The target was a DarT domain-containing protein from Peptococcaceae, possibly just one domain of it. The site combined a hydrophobic patch with nearby strands and charged loops.

Target sequence: MQIMYHLSTKNLLPQILEEGIKMSEKDILPRIYLTDDRQWILKMAEFFTGLNKDIPKEELIIIELDISEISTNPDDMPVDFLPKQWDQSTKNEYPHHCFFTSEDIPISRIIKIYDLYGKHLVSPLQ

Starting binder, 94 residues: MSIKDIIRKVFESNPREEALDLAREFREDLEEAGLEFDDEVRALFAELDELAQEIAADPNVPPATVRRFKAVQFEILGALIGEEEFWKSVYPLR

Modelled complex:
Amino acid sequence: MQIMYHLSTKNLLPQILEEGIKMSEKDILPRIYLTDDRQWILKMAEFFTGLNKDIPKEELIIIELDISEISTNPDDMPVDFLPKQWDQSTKNEYPHHCFFTSEDIPISRIIKIYDLYGKHLVSPLQ
Amino acid sequence: MSIKDIIRKVFESNPREEALDLAREFREDLEEAGLEFDDEVRALFAELDELAQEIAADPNVPPATVRRFKAVQFEILGALIGEEEFWKSVYPLR
């Protein structure tokens, strides 16, 4: 079993629990972003709440996934372009912990859903 | 061509085969979208043009040069639409 994590928001939870995690035609790239490290999800959450000031941290959720049979690729953002406030060591580790898939993730792959503070929110199939 | 289409093209293109056309089209597409270029952006386009010439002149150009071409395109986009808007466009929170 290969575990990865996906960052999302509480308002999408009913849709995710019904349909899984799906790519959208509204997205620029057909990608679902993943990390294999919970600390990286927290770095991304901090970054995204700085970008999306209308979305408080309390609205963020972490979806723990069994990605074993799903094809993934290392994220291809050039290291030079990663956030300037990150030190070089963090930037160099990014492609080792941050991935994407171009496949929809069915609900059967969702193990647990928590908030950023570790509070368990939902088990699938409930 | 929309900004979203321009960004997608940067991710999907292969500079090894089309660098000169890609650099020219990237500039033209951004100008057509109504974006104004300041001195910072003009300097970045000058670097992009140099990279395009280097790539076009040598089919065995190092992979780092090709990666730098795309990184400069992203720097141009970040300068024009804002790094926050660029990150939100590429990494939607959903």
């Amino acid at each position: 079993m290969q575990i990865m994590y996906h960052l999302s928001t509480k308002n999408l939870l009913p849709q995710i629990l019904e349909e899984g995690i799906k790519m959208s035609e509204k997205d620029i790239l057909p990608r679902i972003y993943l990390t294999d490290d919970r600390q990286w999800i927290l770095k991304m959450a901090e970054f995204f709440t700085g970008l999306n000031k209308d979305i408080p941290k309390e609205e963020l959720i972490i979806i723990e996934l069994d990605i074993s049979e799903i094809s993934t690729n290392p994220d291809d953002m050039p290291v030079d372009f990663l956030p300037k406030q990150w030190d070089q060591s963090t930037k160099n580790e990014y492609p080792h912990h941050c991935f994407f898939t171009s496949e929809d993730i069915p609900i059967s792959r969702i193990i647990k859903i928590y908030d950023l503070y570790g509070k368990h929110l939902v088990s699938p199939l409930q | 061509m929309s900004i979203k289409d321009i960004i997608r093209k940067v991710f999907e293109s292969n500079p090894r085969e089309e660098a000169l056309d890609l650099a020219r089209e990237f500039r033209e597409d951004l100008e057509e979208a109504g974006l104004e270029f300041d001195d910072e952006v003009r300097a970045l386009f000058a670097e992009l043009d140099e990279l395009a010439q280097e790539i076009a002149a040598d089919p065995n150009v190092p992979p780092a040069t090709v990666r730098r071409f795309k990184a400069v395109q992203f720097e141009i986009l970040g300068a024009l639409i804002g790094e926050e808007e660029f990150w939100k466009s590429v990494y939607p929170l959903r």

The starting minibinder presented helices 1, 4 and 5 and its tail to a surface including target Ile28, Tyr33, Leu51, Met77 and Phe81. All structures and outcomes here were computed, and none was checked experimentally. Each step edited the best binder so far, called the reference.

## Step 1: Helices 1 and 5

R8Y replaced a hydrogen bond donor to target Ile28's backbone, F86L a ring against target Met77 and Phe81, and S89F a serine grazing Ile28. The variant ranked far worse. It had no reliable pose, leaving the cause unclear.

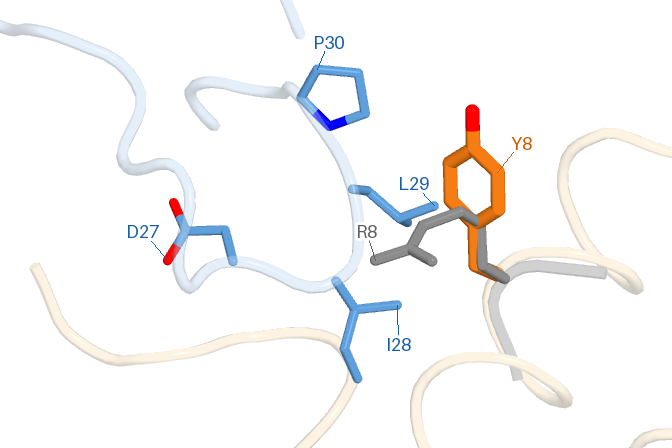
R8Y near target Ile28 and Leu29, with the old side chain gray, the new orange and the target blue. Here and below, any dashes link polar atoms that lie close in one sampled model; only those that persist from model to model count as bonds in the text.

## Step 2: Two aromatics and a glycine

G78E changed a position without steady contacts. W87I removed a ring spanning target Phe47, Leu51, Met77 and Phe81, and Y91F a hydroxyl bonded to target Asp75 and Tyr94. Predicted binding diminished sharply. No dependable pose emerged, though losing those hydrogen bonds was a plausible cost.

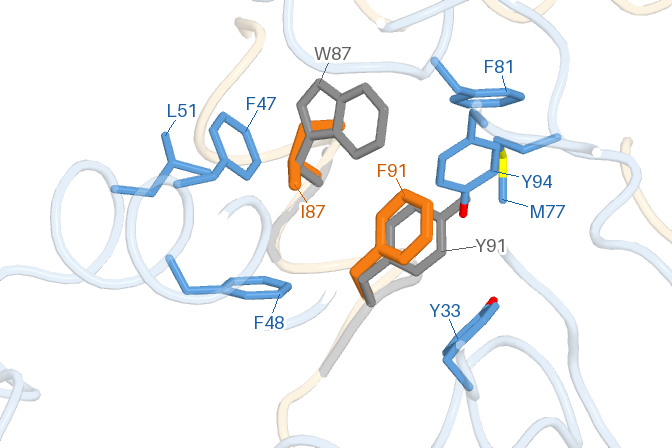
Y91F and W87I among target Tyr33, Phe47, Met77 and Tyr94.

## Step 3: The tail

Y91L removed that tyrosine's hydrogen bonds and its packing on target Tyr33, Phe48, Asp75 and Met77. P92H replaced a proline brushing target Asp27 and Tyr33. By the model, this design was far less likely to bind. Leucine shifted to target Met44 and Phe47, while histidine packed on Asp27 and Tyr33 and bonded to target Arg31's backbone, apparently too little compensation.

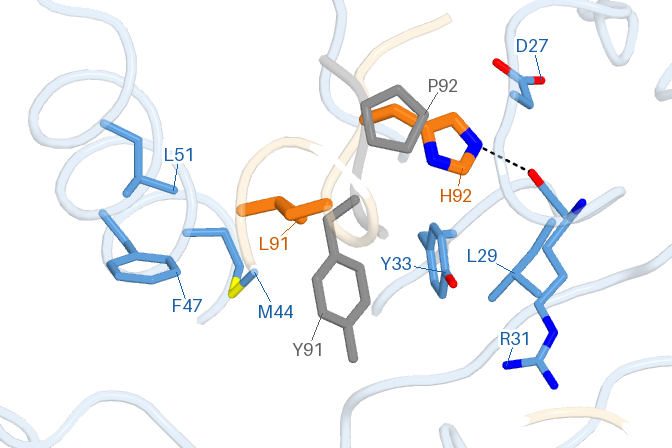
Y91L and P92H near target Arg31, Tyr33 and Met44.

## Step 4: Helices 4 and 5

R68Y changed an arginine skimming target Asp80, E75A a glutamate against target Phe81, and V90A a valine whose backbone bonded to target Tyr33. The trio scored far below the reference. Without a credible pose, reduced packing from the alanines was only a guess.

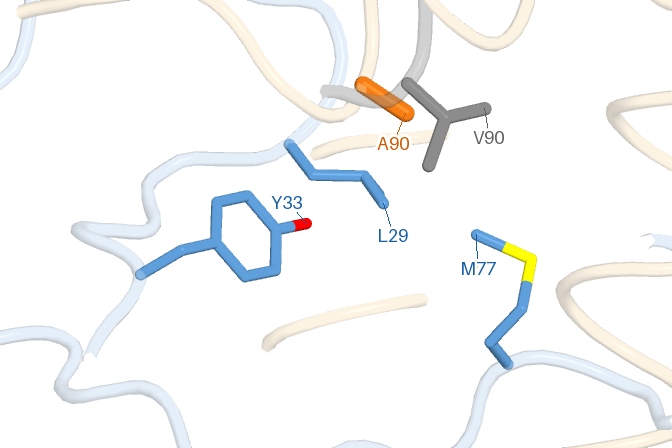
V90A beside target Leu29, Tyr33 and Met77.

## Step 5: Helix 1

K4M replaced a lysine lying on target Ile28, and F11R a ring on target Leu29 and Asp76. Expected affinity fell steeply. The binder could not be placed confidently; perhaps a charge beside Leu29 was unwelcome.

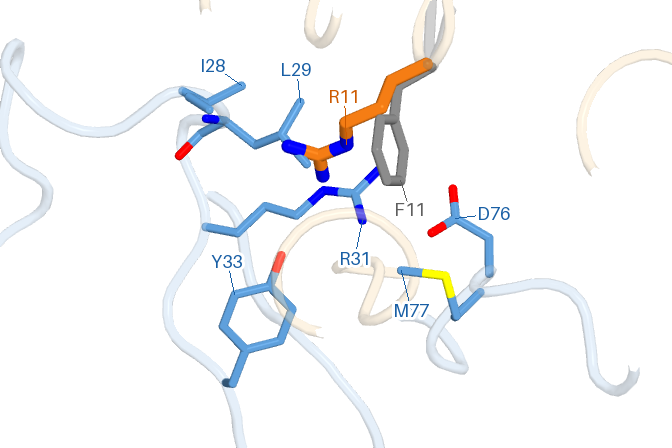
F11R overlaid on the reference pose, near target Leu29 and Asp76.

## Step 6: Three ring substitutions

R68F altered the arginine near target Asp80, E84F a glutamate against target Leu51, and Y91H the tyrosine bonded to target Asp75 and Tyr94. This combination ranked far worse, with no trustworthy pose. Histidine may have been too short to replace tyrosine's bonds.

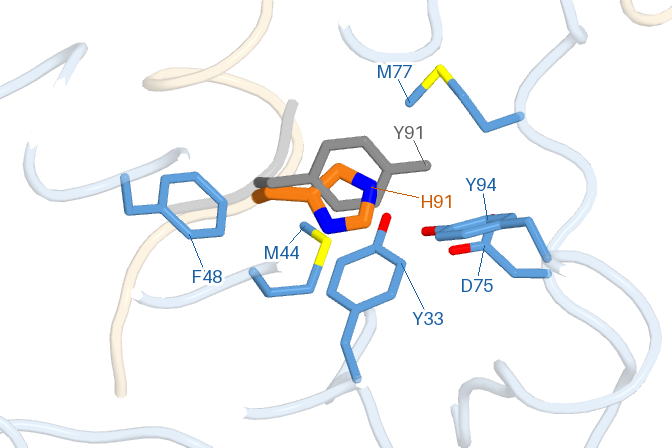
Y91H near target Tyr33, Asp75 and Tyr94.

## Step 7: Positions 74 and 84

F74D replaced a ring on target Met77, Pro78 and Phe81, while E84M changed the glutamate on target Leu51. The pair was predicted to diminish binding greatly. The pose was uncertain, but a carboxylate probably suited that greasy patch poorly.

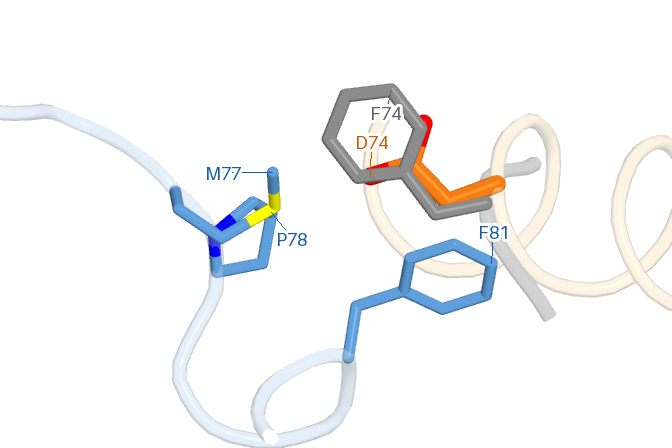
F74D facing target Met77, Pro78 and Phe81.

## Step 8: Two leucines

F74L shrank the same ring, and W87L the tryptophan stretching across target Phe47, Leu51, Met77 and Phe81 to Leu82 and Pro83. The design scored above the reference and replaced it. Leu74 kept target Pro78 and Phe81, and Leu87 kept Leu51, Met77 and Phe81. Smaller hydrophobes possibly seated better, although neither edit was tested alone.

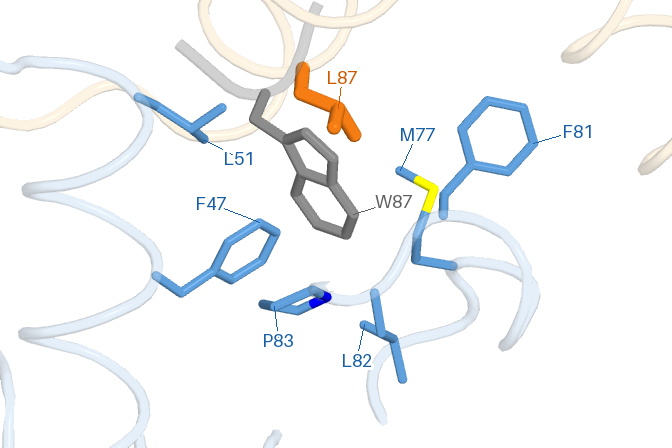
W87L among target Leu51, Met77 and Phe81.

## Step 9: Positions 11, 83 and 88

F11W enlarged the ring on target Leu29, Asp76 and Met77. E83R and K88V replaced residues resting on target Phe81 and Leu51, respectively. The result was less likely to bind, by the model. Trp11 bonded to Asp76 and Val88 kept Leu51. Arg83 bonded to the target backbone but approached target Lys84, so repulsion may have offset the gains.

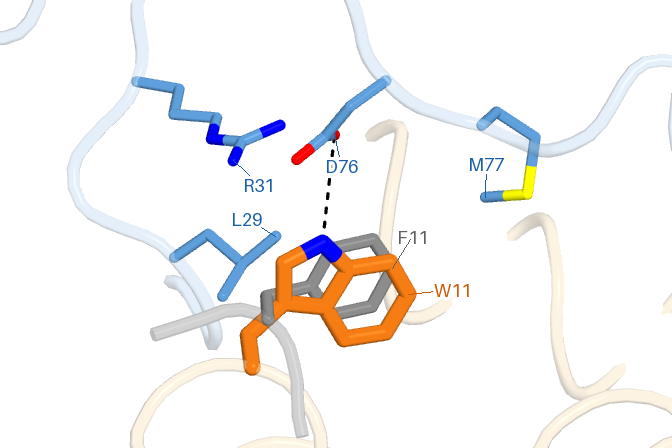
F11W near target Leu29, Asp76 and Met77.

## Step 10: Positions 4, 7 and 88

K4E and I7V changed two residues on target Ile28, the lysine also bonding to target Glu25's backbone. K88F replaced the lysine on target Leu51. These edits were expected to reduce affinity greatly. Ile28 stayed covered and Phe88 touched Leu51 and target Asn52, but the Glu25 bond vanished. A new negative charge near the target's acidic loop may have hurt.

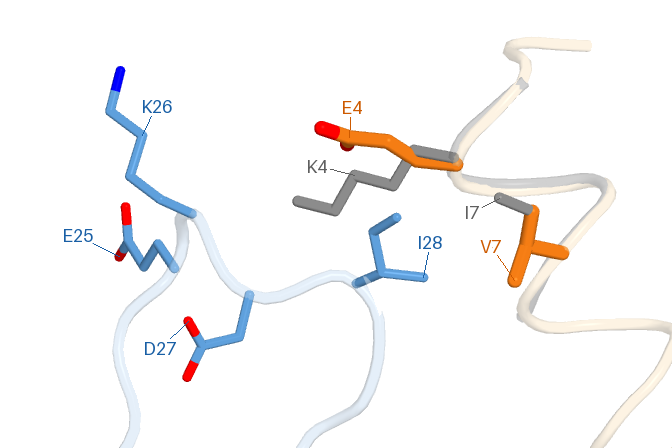
K4E and I7V along target Glu25 to Ile28.

## Step 11: The last two residues

L93P replaced a leucine touching target Leu7, Thr9, Phe48, Asn52, Ile55 and Leu60. R94K changed an arginine with a salt bridge to target Asp27 and a backbone bond to target Ser8. Together they were predicted to boost binding, and became the reference. Pro93 touched only Phe48, while Lys94 kept both links and added a backbone bond to target His6. Better backbone positioning may have outweighed the lost packing.

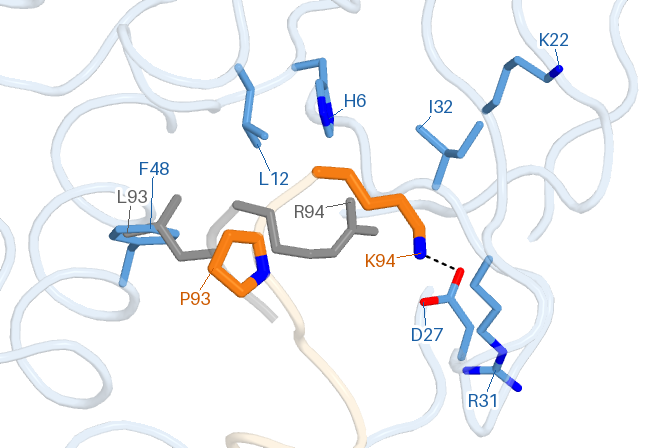
R94K and L93P near target His6, Asp27 and Phe48.

## Step 12: Two conservative swaps

L74I altered the leucine on target Pro78 and Phe81, and E83D shortened the glutamate on Phe81. The variant ranked worse. Both kept their partners, so the contacts offered no explanation.

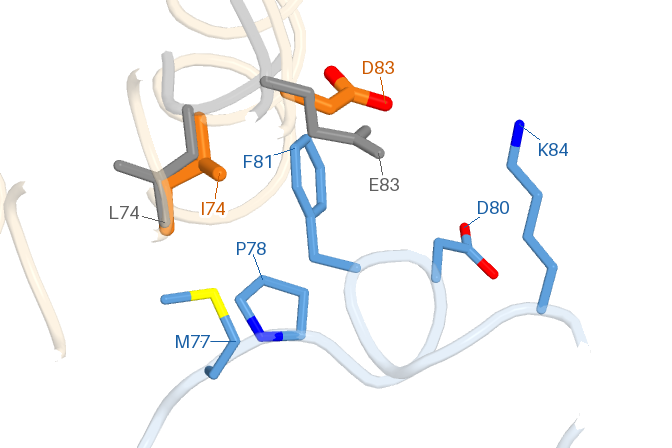
L74I and E83D beside target Pro78 and Phe81.

## Step 13: Positions 70, 87 and 88

K70Y removed a salt bridge to target Asp76. L87V shortened the leucine on target Leu51, Met77 and Phe81, and K88M replaced the lysine on Leu51. The design scored far below the reference. Tyr70 only grazed target Pro78, Val87 touched target Phe47 and Leu51, and Met88 moved to target Asn52. Losing the bridge and the reach to Met77 and Phe81 probably contributed.

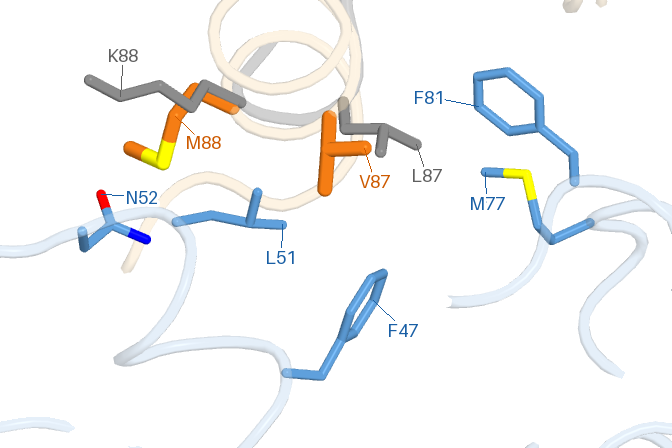
L87V and K88M near target Phe47, Leu51 and Asn52.

## Step 14: Positions 87 and 88

L87W restored tryptophan where leucine met target Leu51, Met77 and Phe81, and K88N replaced the lysine on Leu51. Expected affinity declined. Trp87 added target Phe47 and Asn88 bonded to target Asn52, but binder Lys70 and Phe11 lost target Asp76. The larger ring possibly shifted the binder.

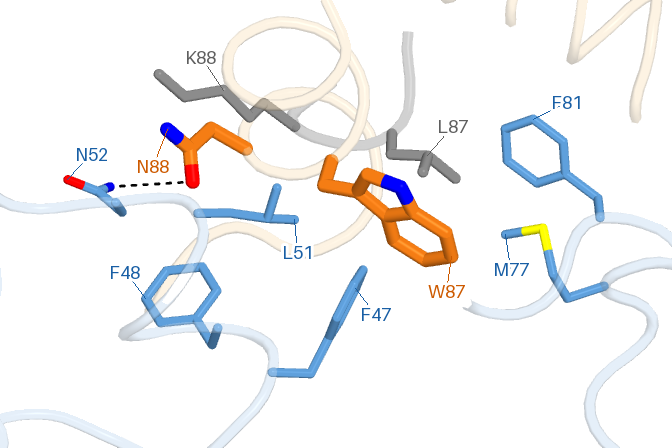
L87W and K88N near target Phe47, Leu51 and Asn52.

## Step 15: Positions 12, 84 and 91

E12R changed a residue skirting target Pro30, E84I removed a salt bridge to target Lys53, and Y91T replaced the tyrosine bonded to target Asp75 and Tyr94. By the model, binding became far less likely. No firm pose resulted; threonine presumably could not span tyrosine's pocket.

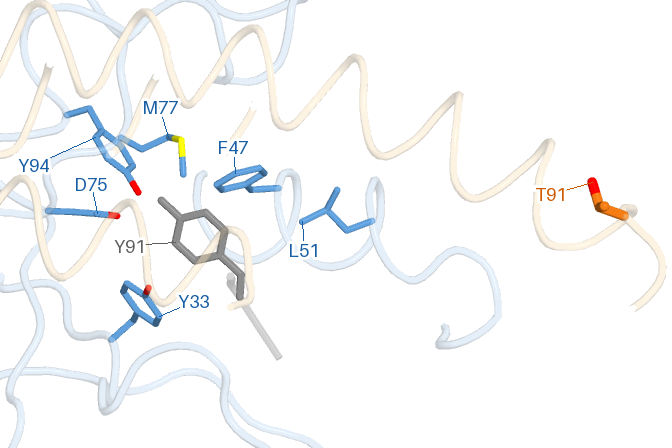
Y91T overlaid on the reference pose, near target Tyr33, Asp75 and Tyr94.

## Step 16: Helix 5

E84R reversed the charge paired with target Lys53, and L87S replaced the leucine on target Leu51, Met77 and Phe81. This pair ranked far worse. Arg84 found target Asp54, but Ser87 kept only Leu51, probably leaving the hydrophobic patch underfilled.

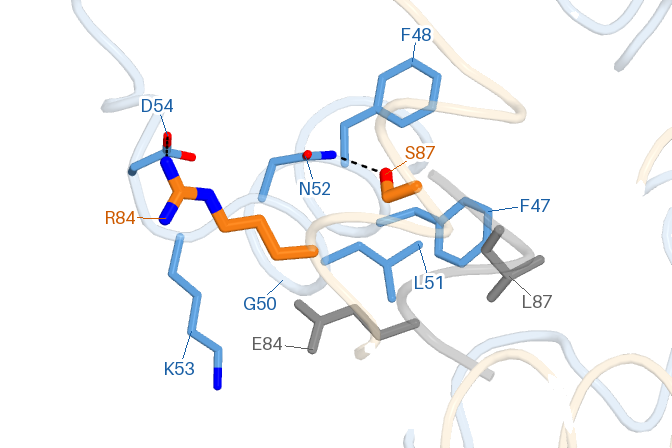
L87S and E84R near target Leu51, Lys53 and Asp54.

## Step 17: Helix 5 and the tail

F86L shrank a ring on target Met77 and Phe81, and P93V replaced the proline on target Phe48. K94Q changed the lysine paired with target Asp27 and backbone-bonded to target His6 and Ser8. The edits were expected to enhance affinity and were kept. Leu86 only brushed Phe81, and Val93 retained Phe48. Gln94 kept its backbone bonds and traded the salt bridge for bonds to the backbones of target Arg31 and Tyr33, plausibly securing the tail.

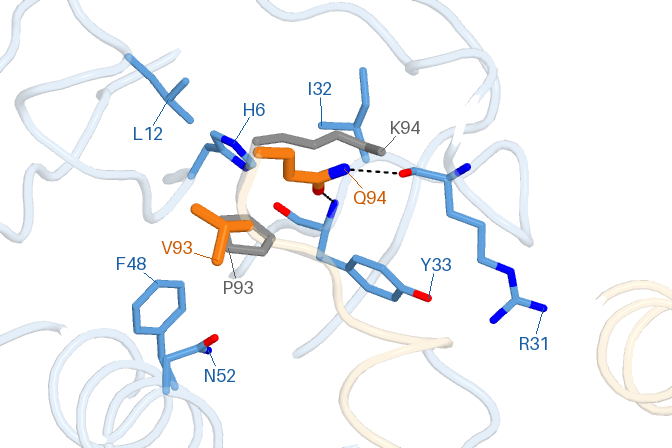
K94Q and P93V near target His6, Arg31, Tyr33 and Phe48.

## What the predictions favored

Step 17 gave the best design, carrying F74L, F86L, W87L, L93V and R94Q. It ranked far better than the start, with a confidently predicted interface.

Final binder: MSIKDIIRKVFESNPREEALDLAREFREDLEEAGLEFDDEVRALFAELDELAQEIAADPNVPPATVRRFKAVQLEILGALIGEEELLKSVYPVQ

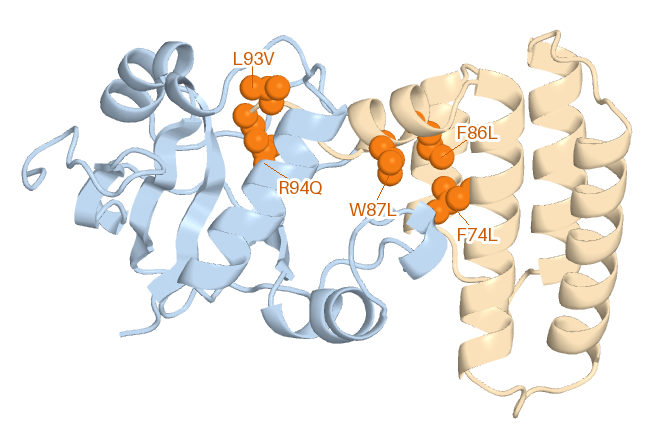
The final complex, target pale blue and binder pale orange, with changed side chains as orange spheres.

Edits always came in groups, so individual preferences remained inferences. The predictions most clearly favored binder Tyr91, packed among target Tyr33, Phe47 and Met77 and bonded to Asp75 and Tyr94; every design replacing it ranked far worse. They also favored leucines at binder 74 and 87 on the target's Leu51, Met77, Pro78 and Phe81 patch, a compact hydrophobe at 93, and a terminal glutamine bonding to target backbone.

The best binder kept Lys4, Ile7 and Phe11 over target Ile28 and Leu29, and Lys88 on target Leu51. Its Lys70, Glu83 and Glu84 paired with target Asp76, Lys84 and Lys53, respectively. The predictions argued against reversing those charges, putting polar or beta-branched residues at binder 74 or 87, and adding bulk merely to gain contacts.